# Fitting a nanobody to phage lambda protein D

How does a binder cover exposed aromatic and aliphatic side chains while also satisfying the charges and backbone groups beside them? That is the problem posed by this site on bacteriophage lambda head decoration protein D, where beta strands carry a largely nonpolar patch bordered by loops with acidic residues. Every complex described here is a computed model, and every binding outcome is a prediction drawn from those models, not a measurement.

The target sequence: MPDKYIRLAASGGLAETEAIASSAGSGDAGKIVATDGSGKLAANLMPTGIGADTAQIIASEALAAGDLVNVWSSSGQFRVRKADGSTAGKEAHCFVLTAVAANATATCYYEGSNTAVTGLSPGVAYLSPTTAGGSTATAPTAAGQLVQVVGLAVSATCLNFNYGTPVLRS

The starting nanobody: QVQLVESGGGLVQAGGSLRLSCVVSGSVDKRSVWGWYRQAPGKQRELVAAIFREHLIIYVDSVKGRFTISKDNAKKTVYLQMNSLKPEDTADYFCNLGKGFNTGDNVWGQGTQVTVSS

A model of the two together, with the target as the first chain:
Amino acid sequence: MPDKYIRLAASGGLAETEAIASSAGSGDAGKIVATDGSGKLAANLMPTGIGADTAQIIASEALAAGDLVNVWSSSGQFRVRKADGSTAGKEAHCFVLTAVAANATATCYYEGSNTAVTGLSPGVAYLSPTTAGGSTATAPTAAGQLVQVVGLAVSATCLNFNYGTPVLRS
Amino acid sequence: QVQLVESGGGLVQAGGSLRLSCVVSGSVDKRSVWGWYRQAPGKQRELVAAIFREHLIIYVDSVKGRFTISKDNAKKTVYLQMNSLKPEDTADYFCNLGKGFNTGDNVWGQGTQVTVSS
């Protein structure tokens, strides 16, 4: 529950008002901001162009926190699914930081620090051909797999994501 | 007011190539999604290709490897290079400018007809 503050109400009296932890748009103009449940400012409080480069896209399947994801067209609508280096067309475009249920809206990050991963080997990371949504330290070698650099693992728990051009292994 | 004008359609033999252009007049938000859609007679309009910023490019499976979308920000123009055309590519082709990927208020062009004869 966000903290409250005292303000002068339109009636001329004093009123308690809850601080907002996220923006619902122009109806929240002039309100005092609180941190969210993680102690951070919500991205929707920032002006356009400040913050991570993101898009809101409906997931076509359940996604786990940290998954690398592929943007595709399903029945004429944009959707996101797990990226998969074993399948042509499932190259990584972005990642998610939280779990997303099938048919729910995902916040998709096109670059930045993916901190929702574990077990990485520091160094160049590739889209995994064996674990959907995952990365691997070893470039795929089998015919039909995608070789795609997806960024730099800077620790066991942080992938600095910046996707490269996928190349189909022949 | 934003307007989209397509050009480059026409009649072509199977196996041939065409390049469609779509020129935007007015202001373009750099976070817009540029798209090419097509509608064959008696069918619903379908996505063909989309481009977001400089590096996110999406194709429908039926055109992958044959069609290439690109854009020129200075000319406010998006292109669709169509190679190895098939009769099933025959349709009206429409340019679209959307506010993000889950579109409500899209701007559409008037379309350009592509006919691929066998």

Residues are numbered sequentially along each chain, not by an antibody scheme. Each mutant is made from, and compared with, the running best, which at first is the starting nanobody.

1. What comes of changing arginine 53 to tyrosine and leucine 56 to valine in CDR2, together with phenylalanine 101 to tryptophan in CDR3? The mutant is a far poorer predicted binder. Originally, Arg53 forms a salt bridge with the target's Asp53, Leu56 lies against its Val71, His93 and Tyr110, and Phe101 covers its Ala55, Ile57 and Phe78. The mutant cannot be placed reliably, and the three effects cannot be separated.

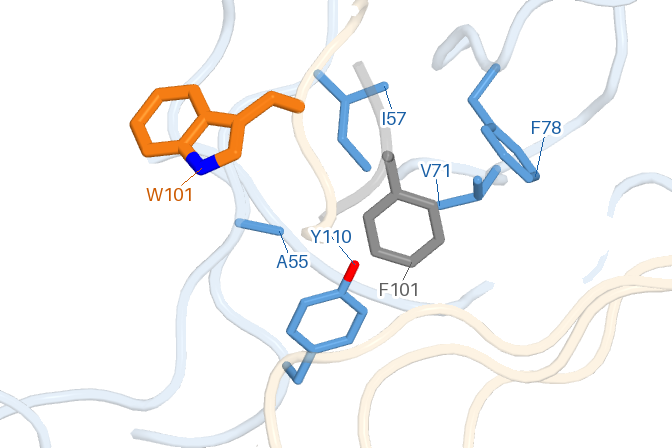
Phenylalanine 101 to tryptophan, overlaid on the earlier pose, with the old side chain gray, the new one orange, and target residues including Ile57 and Phe78 blue. Dashes in these pictures mark polar contacts in a single prediction; only those that persist from model to model count as bonds in the text.

2. How does isoleucine 58 to threonine, in CDR2, fare? It is predicted to be strongly deleterious. Ile58 rests on the target's Val71 and Phe78, whereas the mutant finds no dependable binding position. Threonine is smaller and carries a hydroxyl, probably a poor match for those nonpolar neighbors.

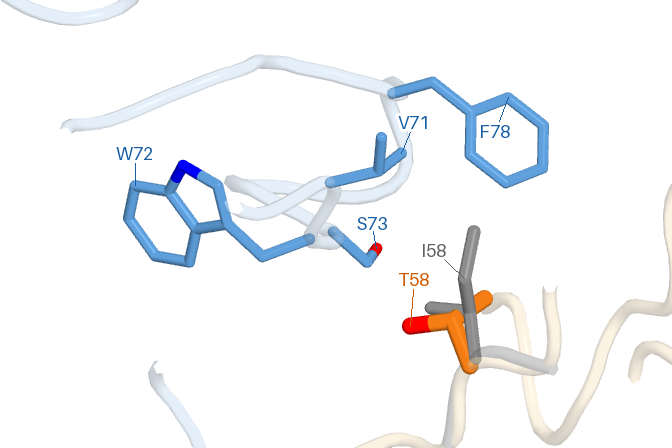
Isoleucine 58 to threonine, overlaid on the earlier pose beside target Val71 and Phe78.

3. What about phenylalanine 52 to aspartate, also in CDR2? This gives a much poorer predicted binder. The original ring leans on the target's Tyr110, and aspartate replaces that broad surface with a short, charged group. Lost packing is a plausible cause, though the mutant's placement is uncertain.

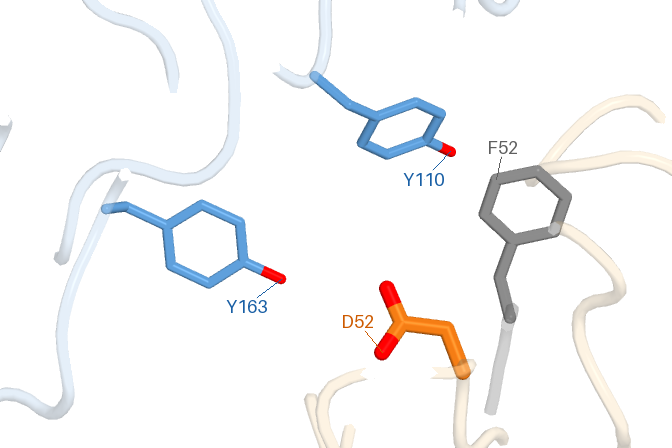
Phenylalanine 52 to aspartate, with target Tyr110 and Tyr163.

4. What does arginine 53 to tyrosine do alone? It is predicted to be severely deleterious. Tyrosine has no positive charge to pair with the target's Asp53, and no convincing complex emerges. This suggests that the salt bridge matters, and the mutation could by itself account for the first mutant's result.

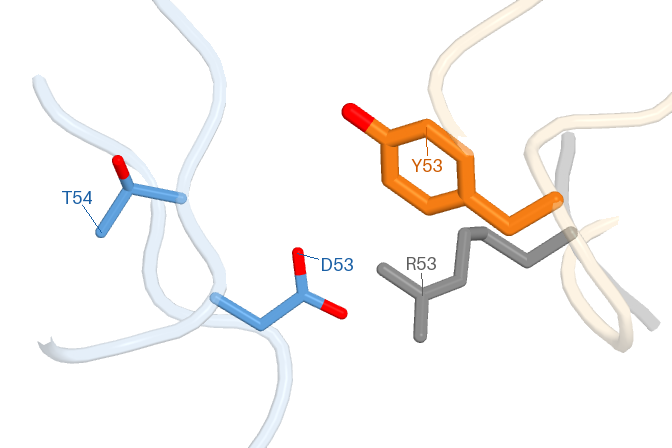
Arginine 53 to tyrosine, overlaid on the earlier pose near target Asp53 and Thr54.

5. And asparagine 102 to phenylalanine, in CDR3? The result is a far poorer predicted binder. Asn102 hydrogen bonds to the backbone of the target's Gln56, which a phenyl ring cannot do. Without a trustworthy model of the mutant, the missing bond and the added bulk both remain possible explanations.

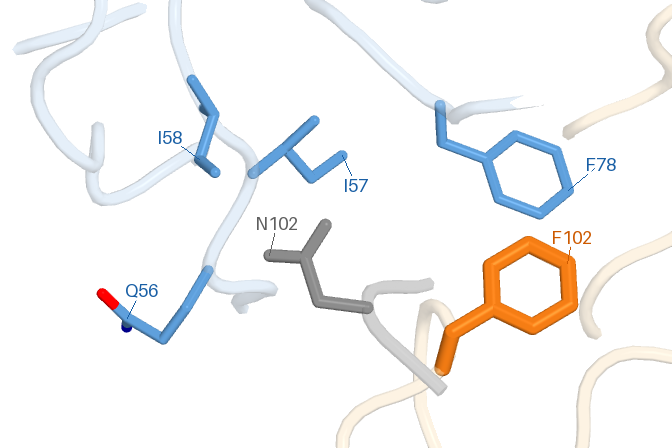
Asparagine 102 to phenylalanine, overlaid on the earlier pose by target Gln56 and Ile57.

6. What follows from isoleucine 58 to alanine? The mutation is predicted to be highly deleterious. The binding geometry becomes unclear, but a lone methyl group is unlikely to reach the target's Val71 and Phe78 as isoleucine does. Since alanine adds no polar group, lost volume may explain both this result and threonine's.

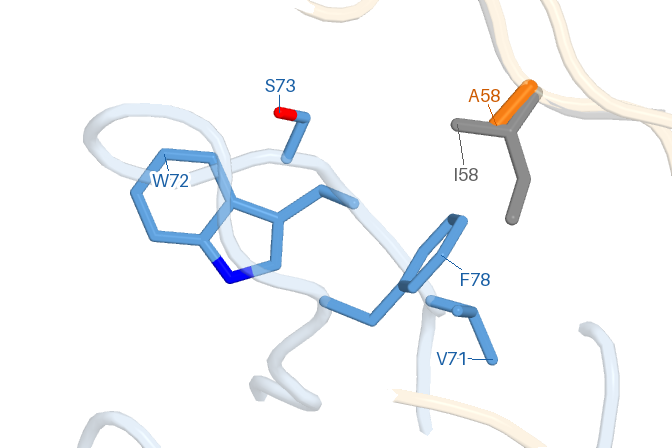
Isoleucine 58 to alanine, overlaid on the earlier pose beside target Val71 and Phe78.

7. Does leucine 56 to isoleucine make a difference? Yes, the mutant is a better predicted binder and becomes the running best. Of Leu56's target partners, Val71, His93 and Tyr110, isoleucine clearly retains only His93, and the binder's Val33 loses touch with target Phe78. Branching nearer the backbone may suit the loop, but the contacts do not explain the gain.

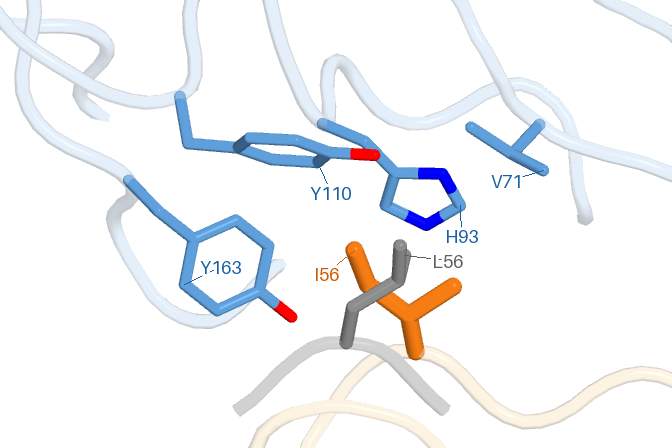
Leucine 56 to isoleucine, among target Val71, His93, Tyr110 and Tyr163.

8. How does histidine 55 to tyrosine, next door in CDR2, turn out? It is predicted to be beneficial and joins Ile56 in the running best. Both rings sit against the target's Tyr163, and the binder's Ile56 now reaches target Val71. Tyrosine's larger ring may offer a fuller surface for aromatic packing.

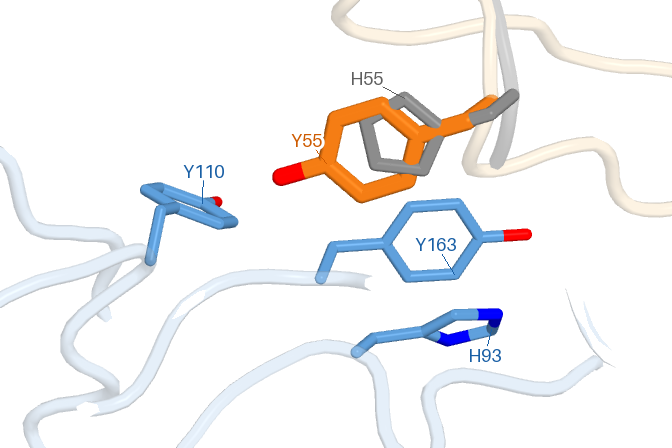
Histidine 55 to tyrosine, with target His93, Tyr110 and Tyr163.

9. What happens when aspartate 29 to asparagine, in CDR1, accompanies tyrosine 55 to phenylalanine and phenylalanine 101 to leucine? Together they make a poorer predicted binder. Position 29 loses a glancing contact with target Thr48, and Phe55 only grazes target Tyr163. Leu101 keeps the target's Ile57 and Phe78 but not Val71, which Phe101 reaches in the running best. Looser packing may be responsible, though no mutation is isolated.

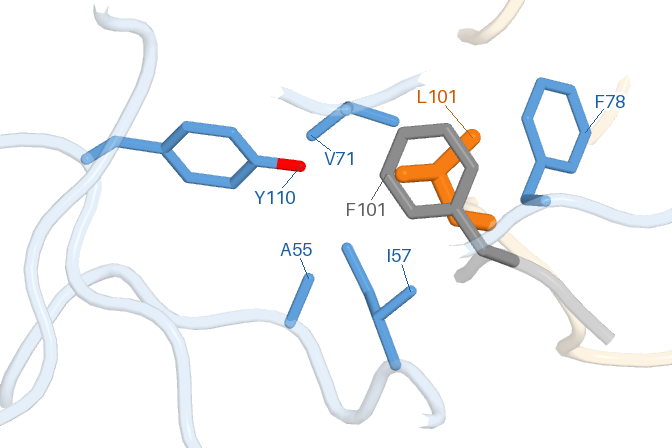
Phenylalanine 101 to leucine, with target Ile57, Val71 and Phe78.

10. What of aspartate 29 to serine, combined with glycine 98 to glutamine and phenylalanine 101 to isoleucine in CDR3? The combination is predicted to be beneficial, and all three pass into the running best. Ser29 has no lasting target contact, Gln98 brushes target Phe78 where glycine had no steady partner, and Ile101 holds target Ile57 and Phe78 while releasing Val71. Elsewhere, the binder's Val33 regains target Phe78 and its framework Leu47 gains a backbone hydrogen bond to target Ser73, while its Ile56 and Ile58 shed some packing. The nanobody seems to settle differently, but no single mutation can take the credit.

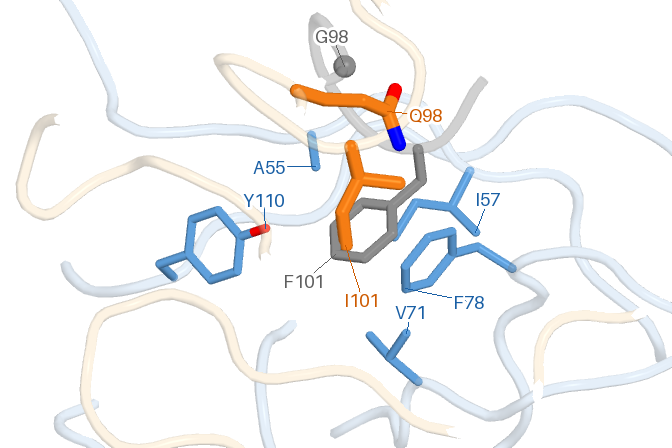
Phenylalanine 101 to isoleucine and glycine 98 to glutamine, near target Ile57 and Phe78.

11. Where does arginine 53 to isoleucine lead? It yields a poorer predicted binder. In the running best, Arg53 both pairs with target Asp53 and lies along target Tyr110. Isoleucine preserves only the packing, and the binder's Leu47 loses its hydrogen bonds to target Ser73 and Gly76. Nonpolar contact apparently cannot replace the charge.

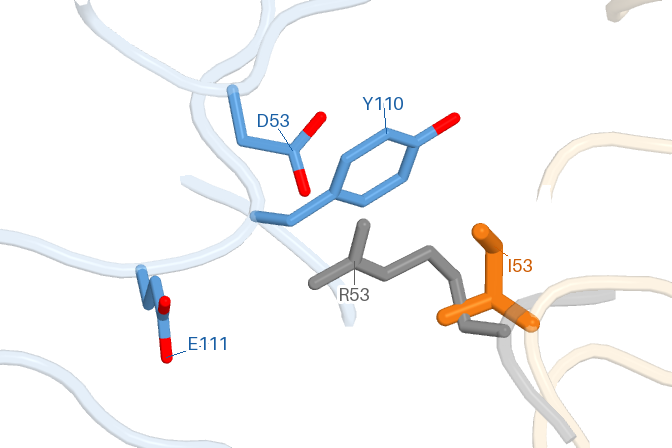
Arginine 53 to isoleucine, with target Asp53, Tyr110 and Glu111.

12. What is the effect of isoleucine 101 to tryptophan? It is predicted to be deleterious. Tryptophan keeps the target's Ile57 and Phe78, adds its Val71 and hydrogen bonds to its Tyr110. However, the binder's Val33 and Leu47 part from target Phe78 and Ser73, respectively. The big ring may gain local contacts at the expense of the wider fit.

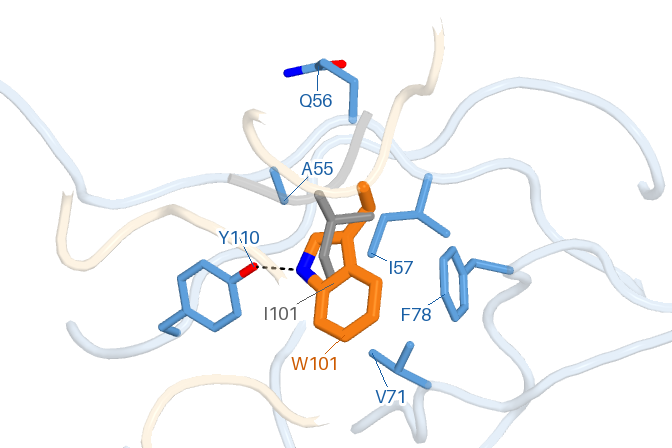
Isoleucine 101 to tryptophan, among target Ile57, Val71, Phe78 and Tyr110.

13. How much does phenylalanine 52 to tyrosine matter? One added hydroxyl makes a far poorer predicted binder. Phe52 touches both Val71 and Tyr110 of the target in the running best, but tyrosine keeps only Tyr110, and the binder's Leu47 loses both hydrogen bonds. As with aspartate, a polar group seems unwelcome here.

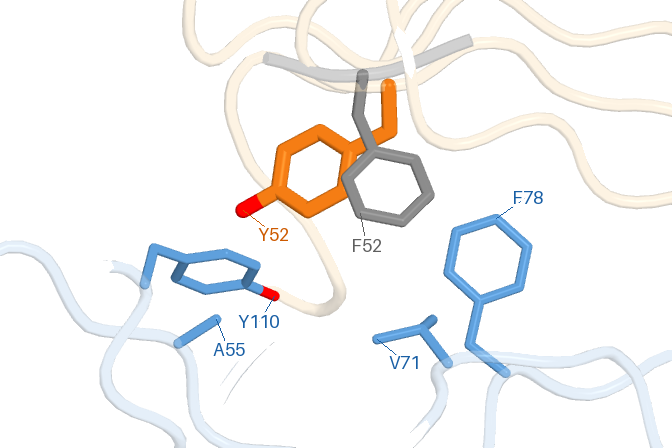
Phenylalanine 52 to tyrosine, with target Val71, Phe78 and Tyr110.

14. What does asparagine 102 to aspartate bring? It is predicted to be about neutral, so the running best keeps asparagine. Aspartate preserves the hydrogen bond to the backbone of target Gln56 and nestles against that residue and Ala55. The binder's Arg31 gains a bond to the backbone of target Thr54, while Leu47 loses its two. These gains and losses may roughly cancel.

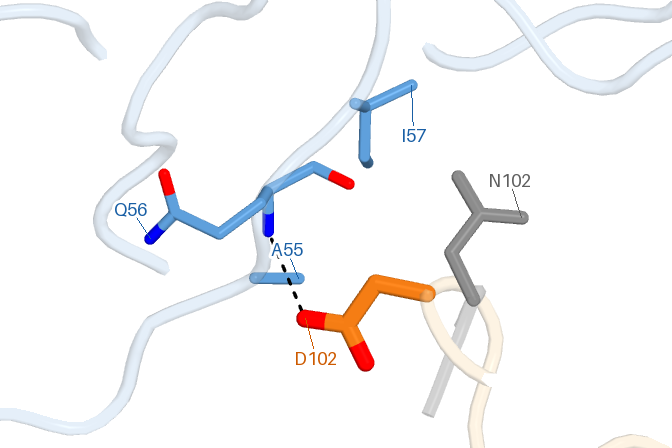
Asparagine 102 to aspartate, beside target Ala55, Gln56 and Ile57.

15. How does isoleucine 58 to valine compare? This mutant is a poorer predicted binder. Valine meets the same target residues, Val71, Trp72 and Phe78, although the binder's Val60 slips away from target Ser73. With one carbon fewer, valine probably fills the space less well, in keeping with threonine and alanine.

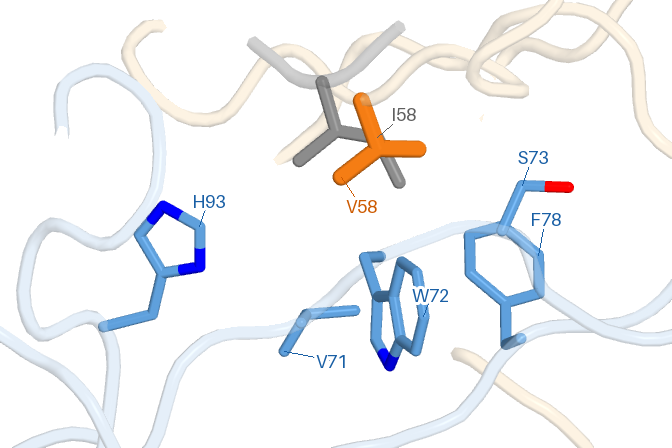
Isoleucine 58 to valine, with target Val71, Trp72 and Phe78.

16. And arginine 53 to phenylalanine? The mutation is predicted to be strongly deleterious. The ring still meets target Tyr110, but it presses an uncharged surface against target Asp53 where the salt bridge was. The binder's Leu47 also lets go of target Ser73. Crowding a carboxylate without balancing its charge is likely to be costly.

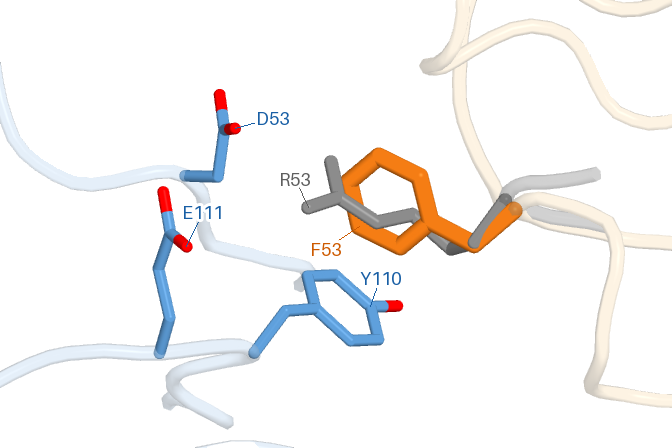
Arginine 53 to phenylalanine, with target Asp53, Tyr110 and Glu111.

17. What results from isoleucine 56 to arginine, glutamine 98 to serine and isoleucine 101 to tyrosine? The trio produces a much poorer predicted binder. Beforehand, Ile56 rests on target His93 and Tyr163, Gln98 skims target Phe78, and Ile101 covers target Ile57 and Phe78. Charge and bulk could disrupt that packing, but the mutant has no reliable placement and the cause stays unresolved.

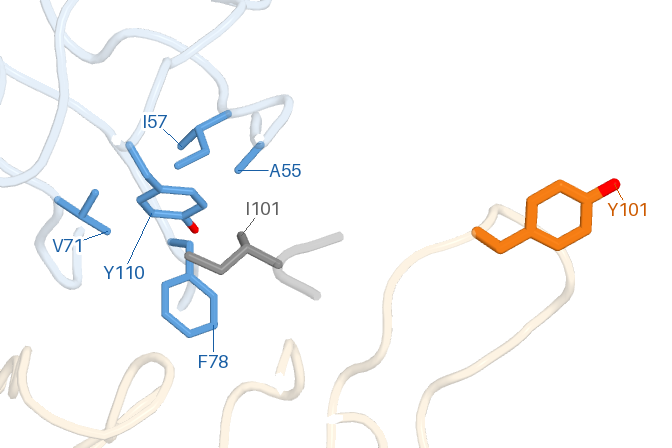
Isoleucine 101 to tyrosine, overlaid on the earlier pose near target Ile57 and Phe78.

18. How does CDR2 take alanine 50 to proline, phenylalanine 52 to glutamine and arginine 53 to lysine? The set is predicted to be deleterious. Proline keeps alanine's contact with target Phe78, and lysine keeps the salt bridge. Gln52 hydrogen bonds to target Tyr110 but gives up Val71, while the binder's Val33 and Leu47 lose target Phe78 and Ser73. Preserving the charge is evidently not enough, though the blame cannot be divided.

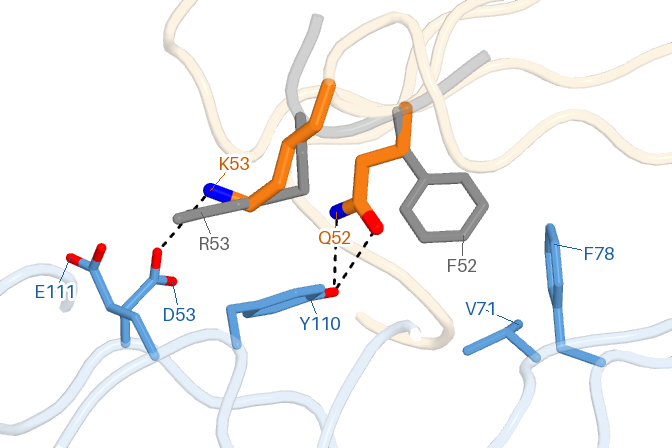
Arginine 53 to lysine and phenylalanine 52 to glutamine, with target Asp53, Val71 and Tyr110.

The overall best is mutant 10, which carries Ser29, Tyr55, Ile56, Gln98 and Ile101. It is a far better predicted binder than the starting nanobody, and its interface is modeled with confidence.

Its sequence: QVQLVESGGGLVQAGGSLRLSCVVSGSVSKRSVWGWYRQAPGKQRELVAAIFREYIIIYVDSVKGRFTISKDNAKKTVYLQMNSLKPEDTADYFCNLQKGINTGDNVWGQGTQVTVSS

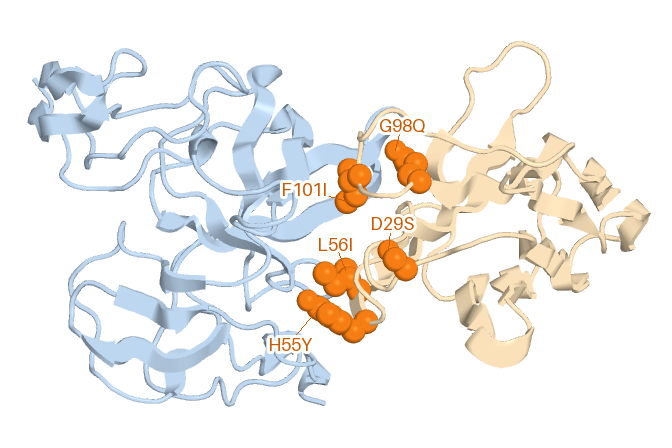
The whole final complex, with the target pale blue, the binder pale orange and side chains that differ from the start as orange spheres.

What does this target want from a binder? The predictions favor a closely fitted CDR2. That means phenylalanine at 52 against the target's Val71 and Tyr110, tyrosine at 55 on its Tyr163, isoleucine at 56 by its His93, and isoleucine at 58 across its Val71, Trp72 and Phe78. Beside this packing, they favor a positively charged arginine at 53 to pair with the target's Asp53.

In CDR3, the models prefer isoleucine to tryptophan at 101, over target Ile57 and Phe78, although isoleucine's advantage over phenylalanine is never tested alone. Position 102 suits a small polar side chain, asparagine or aspartate, at the backbone of target Gln56. Hydrogen bonds from framework Leu47 accompany the best design, but a neutral mutant loses them, so they do not appear essential.

The predictions argue against removing the charge at binder position 53, adding polarity at 52, shrinking 58, or putting tryptophan at 101 or phenylalanine at 102. Extra contacts at one position do not guarantee a better predicted binder, so each mutation is best judged by the fit of the whole interface.